A tryptophan sits on a helix of this phage protein from Archaeoglobales, with a phenylalanine beside it, an isoleucine one turn along and glutamates nearby. That helix and the neighboring strands form the site for a nanobody of 123 residues.

The target: MSFEKILENKGTLVNLIQISKVDNQGYLEVQETVVQAKMIILPLKSEERQFWQEIGISKAEMKAYTDVDLKTGWQVEVDGKRYTIRAYENYGTYKKAILEAME

The starting nanobody: QVQLVESGGGLVQAGGSLRLSCAASESIASLNFIGWFRQAPGPEREFVATIDGNGGDTYYRNSVKGRFTISRDNAKNTVYLQMNNMKPEDTAVYYCAAIKFLDFSGGIRKYYWGQGTQVTVSS

Predicted complex (target, then binder):
Amino acid sequence: MSFEKILENKGTLVNLIQISKVDNQGYLEVQETVVQAKMIILPLKSEERQFWQEIGISKAEMKAYTDVDLKTGWQVEVDGKRYTIRAYENYGTYKKAILEAME
Amino acid sequence: QVQLVESGGGLVQAGGSLRLSCAASESIASLNFIGWFRQAPGPEREFVATIDGNGGDTYYRNSVKGRFTISRDNAKNTVYLQMNNMKPEDTAVYYCAAIKFLDFSGGIRKYYWGQGTQVTVSS
Repeated sequence: MSFEKILENKGTLVNLIQISKVDNQGYLEVQETVVQAKMIILPLKSEERQFWQEIGISKAEMKAYTDVDLKTGWQVEVDGKRYTIRAYENYGTYKKAILEAME
Repeated sequence: QVQLVESGGGLVQAGGSLRLSCAASESIASLNFIGWFRQAPGPEREFVATIDGNGGDTYYRNSVKGRFTISRDNAKNTVYLQMNNMKPEDTAVYYCAAIKFLDFSGGIRKYYWGQGTQVTVSS
């Protein structure tokens, strides 16, 4: 079974908030683009959370699996809750990400 | 077995700067993280800064953000810690650490440590 099929069957639809900074007449402005993406989102295990906290990602809560492009600093919104992508790794057909709660 | 060799420690006046180097026996890209921890007199080693071996993202302890910069030279298998505006509380033995994950999310991981280099900041 391909990752695409697993994601279709088990993934959750989320808002991916793509964030960039643009120069607007001498002022640095944050620009957000919201796209829908499908992700499998799971809680971090205790040992996993401990590592990310050790390196300063104090509210690391979730890991995510997806096939869309990711960037650190972008955000994921699911069920009214926002997370910041703090790390990701590309495994070819899919990516894994570490999500930190925003509040 | 990853071997790490630190250099660059020493005595510096408060407000001064010091640059640490850590040479690794493997490619930095083969490591999940490589960076610096420190231990002052007292029981606990604390995180200072690390860089992702693959993506190059950097992570800092809050008390050093804006003062310390971690960087890497992949051709030399070396990471650097530039420490500016140093304070007496930065006094510690600084350890280079390489981290290999046995899983993606860091639940199972193996640390490799250098022998440490003393940094002393005088007031």

Every structure and outcome here reflects a prediction model's view of the interface, and none comes from an experiment. Numbering runs sequentially along each chain, without an antibody scheme. Replaced residues always belong to the nanobody, and the residues they touch belong to the target. Each candidate builds on the running best, initially the starting design.

## Across three loops

What comes of combining Phe33 to Tyr, Thr50 to Ser, Asp57 to Ala and Gly107 to Phe? Phe33 rests on the target's Phe51, Trp52 and Ile55, and Thr50 on Ile55. Asp57 grazes Thr72, while Gly107 brushes Glu47 and Glu48.

The candidate is far less likely to bind, by the model, which finds no reliable pose. No single replacement can be blamed.

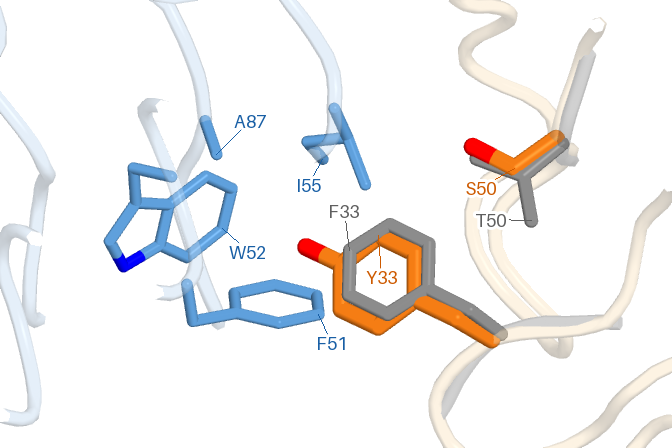
Phe33 to Tyr and Thr50 to Ser, overlaid near Phe51, Trp52 and Ile55, with old side chains gray, new ones orange and target residues blue. In every panel, a dashed line is a polar contact in that particular model; the discussion ignores those that don't recur across predictions.

## Two phenylalanines

How do Phe33 to Arg and Phe104 to Tyr fare? Phe33 covers the helix, while Phe104, in CDR3, lies against Glu89, Tyr91, Lys96, Ala97 and Ile98.

They are predicted to impair binding severely, leaving the pose uncertain. Burying a charge or a hydroxyl may be costly.

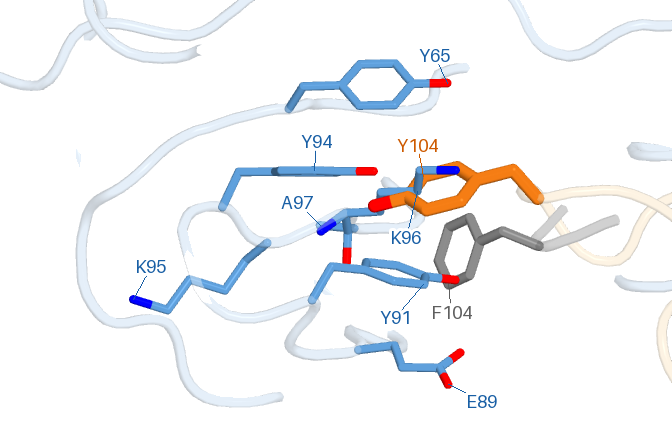
Phe104 to Tyr, overlaid near Glu89, Tyr91 and Lys96.

## An arginine in CDR3

What does Arg109 to Ala do alone? The arginine hydrogen-bonds to the backbone of Glu47 and leans on Phe51.

Predicted binding falls sharply, and no convincing pose emerges. Alanine's side chain cannot make that bond, which this starting arrangement may depend on.

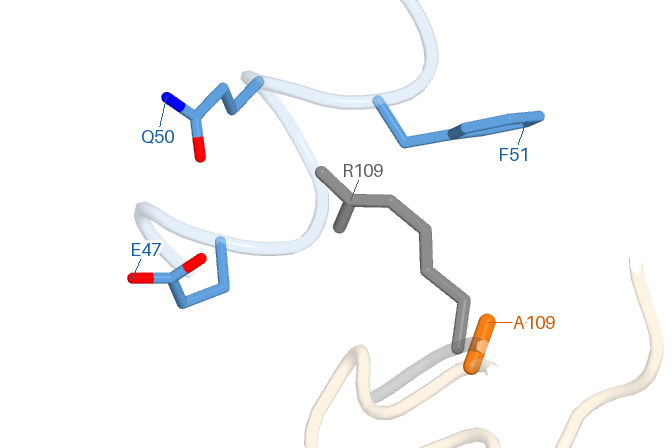
Arg109 to Ala, overlaid near Glu47 and Phe51.

## An aspartate in CDR2

What if Gly56 to Asp accompanies Arg109 to Ala? The nanobody's Gly56 has no lasting contact, while Arg109 holds Glu47 and Phe51.

Again the model finds binding much less likely and cannot place the nanobody. The alanine alone does the same, so we learn little about the aspartate.

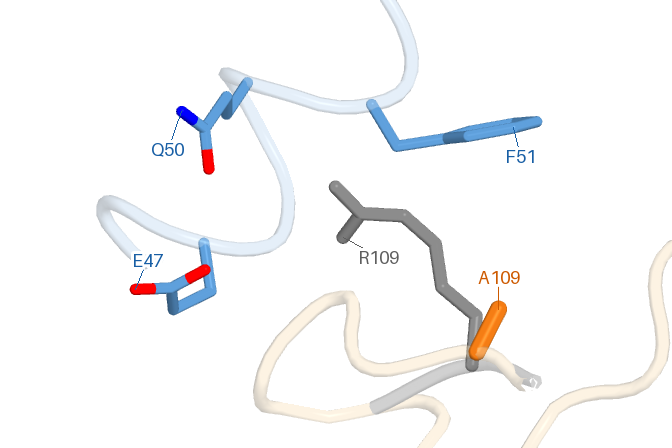
Arg109 to Ala, overlaid beside Glu47, Gln50 and Phe51.

## Position 107

How about Gly107 to Ser, where the glycine only brushes Glu47 and Glu48?

This small replacement is predicted to impair binding greatly, with no dependable pose. Such faint contacts do not explain it, though CDR3 may need a backbone shape that glycine allows.

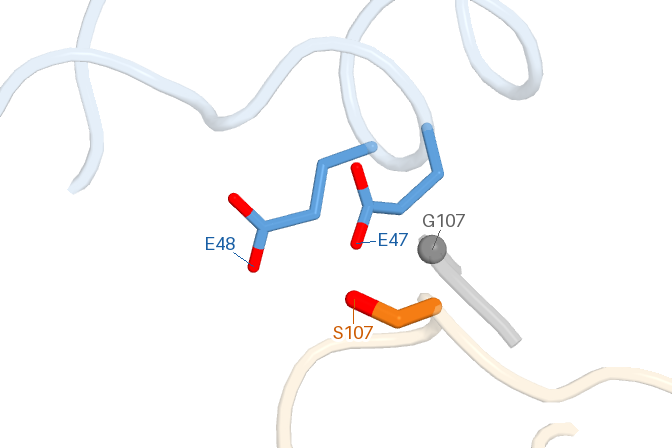
Gly107 to Ser, with Glu47 and Glu48.

## Position 106

What happens with Gly106 to Arg? This glycine skims Glu47, Glu48 and Phe51.

The candidate is more likely to bind, by the model, and becomes the running best. The arginine makes no steady contact, but the pose shifts. The nanobody's Phe33 trades the target's Phe51 for Ile57, its Phe47 reaches Gly56, and its Thr50 hydrogen-bonds to the Ile55 backbone. Its Phe37 leaves Glu54, and Tyr59 leaves Ile55. The benefit seems indirect, perhaps through loop shape or attraction to an acidic neighborhood.

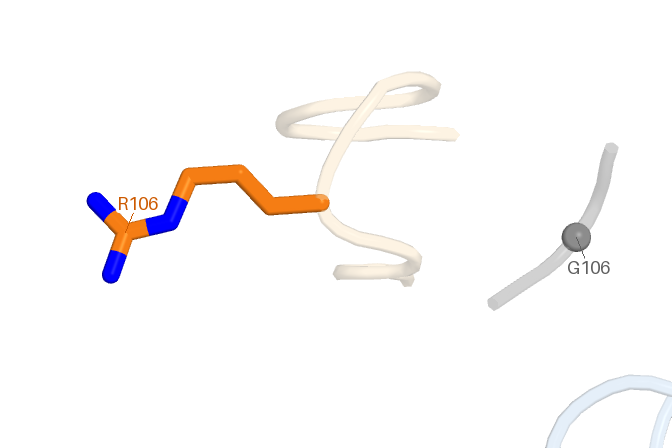
Gly106 to Arg, overlaid, with no target residue close enough to draw.

## Moving a ring

What about Phe104 to Gly with Ser105 to Tyr? Phe104 now nestles among Trp52, Ala87, Tyr88, Glu89, Lys96 and Ile98. Ser105 touches Tyr91, and its backbone hydrogen-bonds to Tyr91 and Lys96.

Binding becomes far less likely in the model, and the pose is unresolved. Glycine presumably leaves a hollow that a ring next door cannot fill.

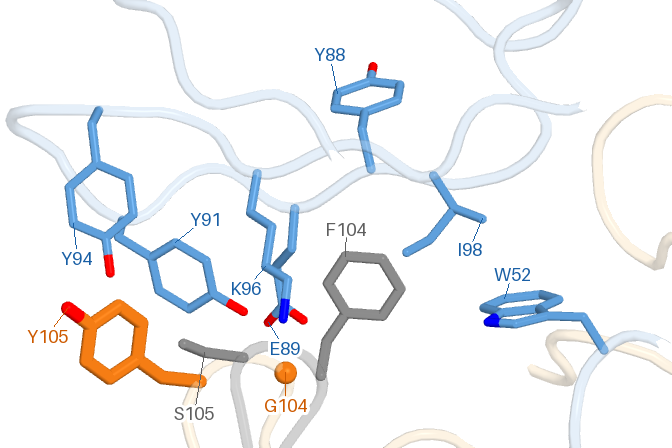
Phe104 to Gly and Ser105 to Tyr, overlaid near Trp52, Tyr91 and Ile98.

## CDR2 and CDR3 together

Where do Tyr59 to Met, Phe101 to Trp, Phe104 to Arg and Ser105 to Tyr lead? Tyr59 lies on the target's Gly56, Ile57 and Arg86, and Phe101 on Phe51 and Trp52. Phe104 sits between helix and strands, with Ser105 beside Tyr91.

The set is predicted to impair binding heavily, and yields no trustworthy pose. Arginine beside the target's Lys96 is one of several suspects.

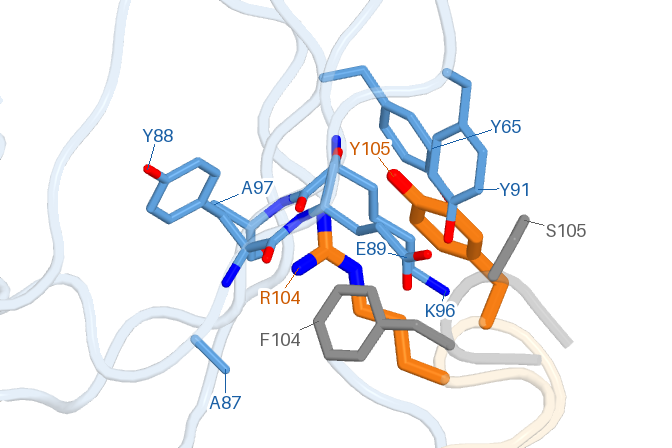
Phe104 to Arg and Ser105 to Tyr, overlaid near Glu89, Tyr91 and Lys96.

## Rings and branches

What results from Phe33 to Ile, Tyr59 to Phe, Phe104 to Tyr and Arg109 to Val? Phe33 touches Trp52, Ile55 and Ile57, and Tyr59 the stretch around Ile57. Phe104 reaches from Trp52 to Ile98, and Arg109 leans on Phi51's position on the helix.

By the model, this candidate is much less likely to bind. It lands elsewhere, with Ile33 and Phe59 at the target's Lys21, Tyr104 near Ile17 and Ile19, and Val109 free. The combination apparently no longer fits the original site.

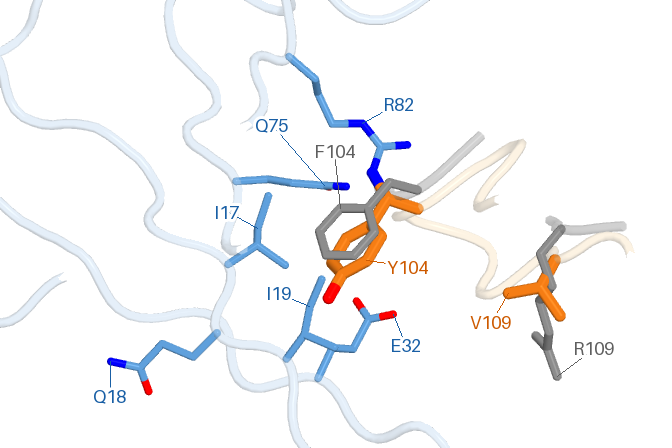
Phe104 to Tyr and Arg109 to Val, overlaid near Ile17, Ile19 and Arg82.

## A charge at 111

What does Tyr111 to Asp change? This CDR3 tyrosine rests on Phe51 and hydrogen-bonds to Glu54.

Predicted binding drops steeply, with no settled pose. Aspartate lacks the ring and probably repels the glutamate.

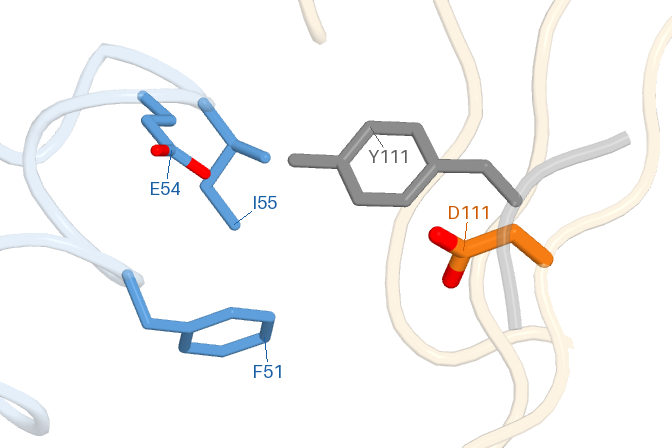
Tyr111 to Asp, with Phe51, Glu54 and Ile55.

## Larger side chains

How does Phe33 to Tyr do alongside Ser105 to Phe? Phe33 touches Trp52, Ile55 and Ile57, and Ser105 meets Tyr91 and Lys96.

The pair is predicted to impair binding. Tyr33 keeps the same partners, and Phe105 retains the backbone bonds while adding Tyr65 and Tyr94. The nanobody's Tyr59 loses Arg86, however, so extra bulk may unsettle the fit elsewhere.

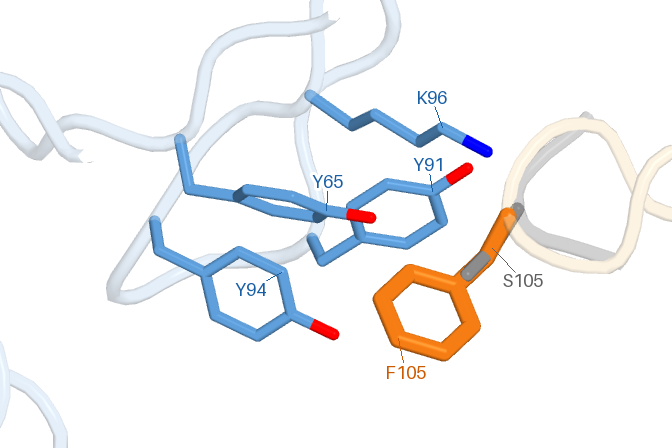
Ser105 to Phe, with Tyr65, Tyr91, Tyr94 and Lys96.

## The CDR2 tyrosine

What about Tyr59 to Leu, where the ring spans the target's Gly56, Ile57 and Arg86?

The model rates binding far less likely and offers no firm pose. Leucine probably lacks the reach and flat face to cover this patch.

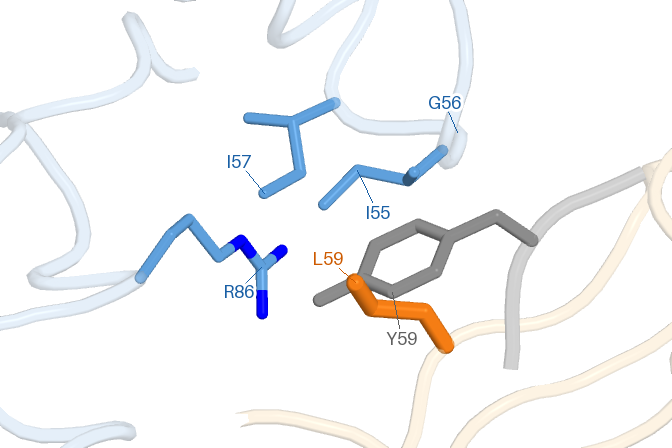
Tyr59 to Leu, with Gly56, Ile57 and Arg86.

## Positions 101 and 105

What follows from Phe101 to Ile with Ser105 to Gln? Phe101 presses on Phe51 and Trp52, while Ser105 adjoins Tyr91 and Lys96.

This candidate is less likely to bind, by the model. Both new residues keep their partners, so the contacts leave the decline unexplained. Isoleucine may match the target's rings less closely.

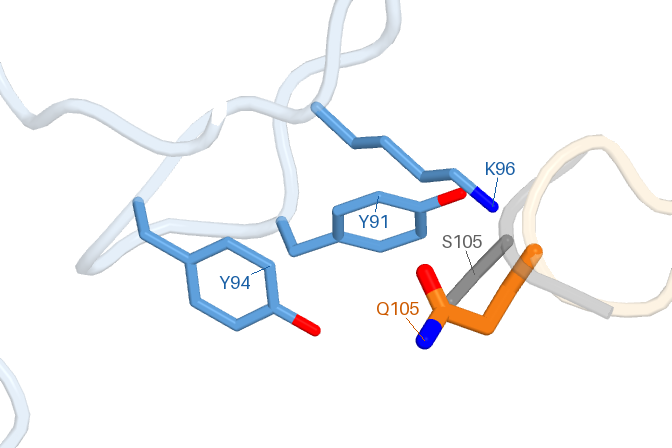
Ser105 to Gln, with Tyr91, Tyr94 and Lys96.

## CDR1 and CDR3 together

How do Ala29 to Ser, Leu31 to Ile, Phe104 to Ile and Ile108 to Thr fare? Of these, only Phe104 has steady contacts, with Trp52 and strand residues including Ala87 and Ile98.

Together they are predicted to improve binding, and all carry into the new running best. Ile104 keeps the ring's partners, and the others still make no steady contact. The nanobody's Asn32 gains a hydrogen bond to Glu89, Phe37 returns to Glu54, and Phe33 swaps Ile57 for Phe51. Its Phe47 leaves the target's Gly56, and Thr50 loses its bond to Ile55. A compact hydrophobic residue may suit the hollow, but the credit cannot be divided.

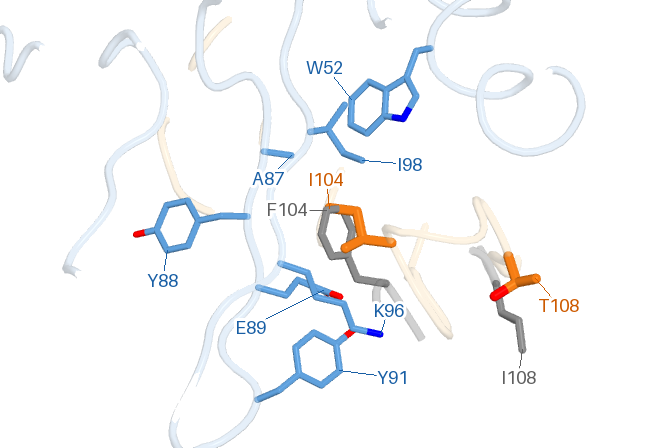
Phe104 to Ile and Ile108 to Thr, with Trp52, Ala87, Lys96 and Ile98.

## Two polar contacts

What happens under Asp103 to Ser and Tyr111 to Phe? Asp103 forms a salt bridge with Lys96, and Tyr111 hydrogen-bonds to Glu54.

Together they make binding much less likely in the model. The pose shifts, with Ser103 just grazing Glu89 and Phe111 resting on Ile55. The nanobody's Phe33 slides from Phe51 to Ile57 and Arg86. The lost polar links may help hold the loop in register.

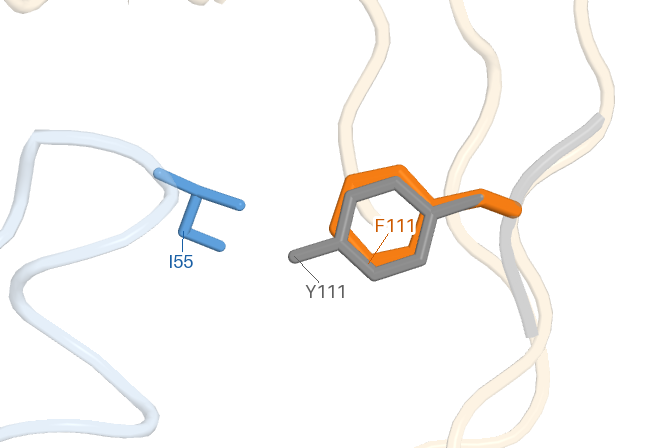
Tyr111 to Phe, overlaid beside Ile55.

## A hydroxyl at 101

What does Phe101 to Tyr do, where the ring meets Phe51 and Trp52?

One added hydroxyl is predicted to impair binding severely, and no clear pose remains. It may be crowded, or buried without a partner.

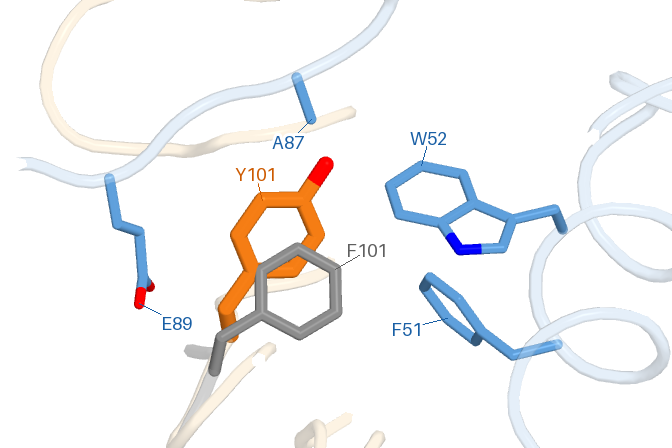
Phe101 to Tyr, with Phe51, Trp52, Ala87 and Glu89.

## A lysine and a leucine

How about Asp52 to Lys with Phe101 to Leu? The nanobody's Asp52 lies at the fringe of Thr72 and Arg86, while Phe101 meets the target's Phe51 and Trp52.

The model cannot settle on a pose and finds binding far less likely. Lysine could repel Arg86, or leucine could fit the rings poorly.

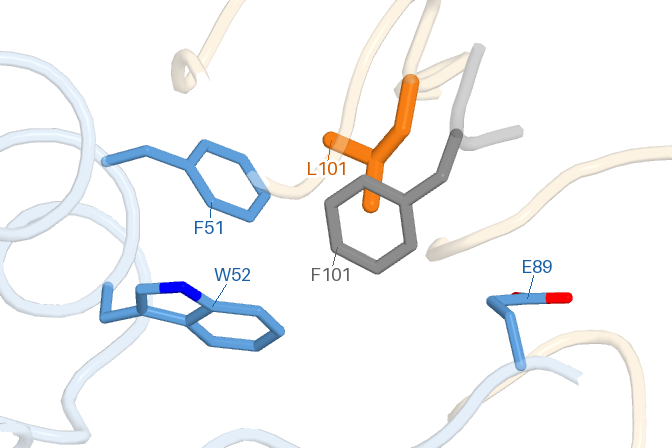
Phe101 to Leu, with Phe51, Trp52 and Glu89.

## The hydroxyl at 111

What does Tyr111 to Phe do by itself, removing the group that bonds to Glu54?

It is predicted to impair binding greatly, with the pose left in doubt. The hydroxyl seems to matter here, and its loss could also account for the result with Asp103 to Ser.

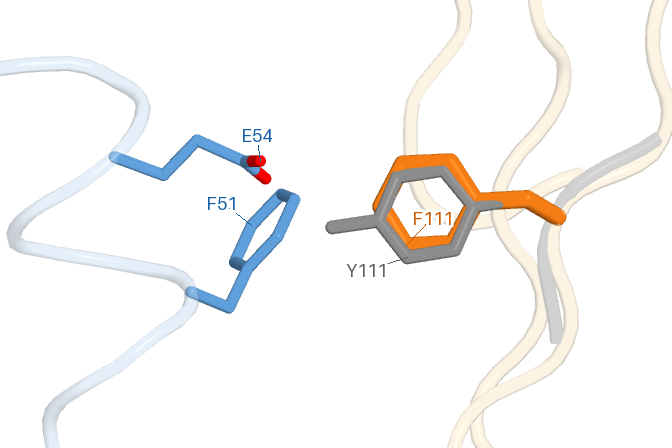
Tyr111 to Phe, overlaid near Phe51 and Glu54.

## Two arginines

What comes of Arg106 to Lys with Arg109 to Ala? Arg106 brushes Glu47 and Glu48, and Arg109 now touches only Phe51.

The candidate is more likely to bind, by the model, and both replacements stay. Lys106 and Ala109 keep those same partners. The nanobody's Thr50 regains the Ile55 backbone, and its Phe47 the target's Gly56. Phe33 moves from Phe51 and Trp52 to Ile57, and Asn32 releases Glu89. Alanine may be acceptable now because Arg109 no longer bonds to Glu47, though its effect cannot be separated from the lysine's.

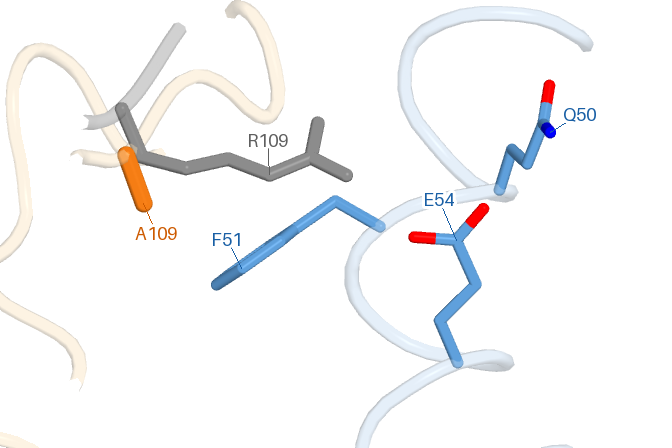
Arg109 to Ala, with Gln50, Phe51 and Glu54.

## What the target wants

That candidate is the best overall: QVQLVESGGGLVQAGGSLRLSCAASESISSINFIGWFRQAPGPEREFVATIDGNGGDTYYRNSVKGRFTISRDNAKNTVYLQMNNMKPEDTAVYYCAAIKFLDISKGTAKYYWGQGTQVTVSS

It carries Ser29, Ile31, Ile104, Lys106, Thr108 and Ala109. By the model, it is far more likely to bind than the start, and its interface is confidently placed.

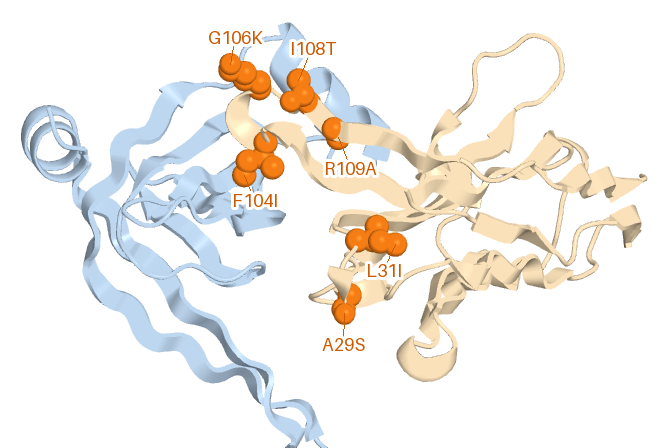
The final complex, target pale blue and nanobody pale orange, with side chains that differ from the start as orange spheres.

The predictions favor hydrophobic cover for the target's helix and the loop after it. The nanobody's Phe101 meets Phe51 and Trp52, with Ile99, Ala109 and Tyr111 also on Phe51. Its Phe33, Phe47 and Thr50 gather around Ile55, and Tyr59 spans Ile57 and Arg86. Between Trp52 and the strands, position 104 does best with a nonpolar side chain such as isoleucine. Beside it, Asp103 and a small Ser105 give Lys96 polar partners.

They also favor glycine at 107, a basic residue at 106 and tyrosine at 111, although that tyrosine's bond to Glu54 is absent from the final pose. They argue against a hydroxyl on Phe101, leucine at 59 and an acid at 111. Charges at 33 or 104 and bulk at 105 look unfavorable too, but appear only in combinations. Position 109 seems to depend on context, so check what a side chain holds in the current pose before trimming it.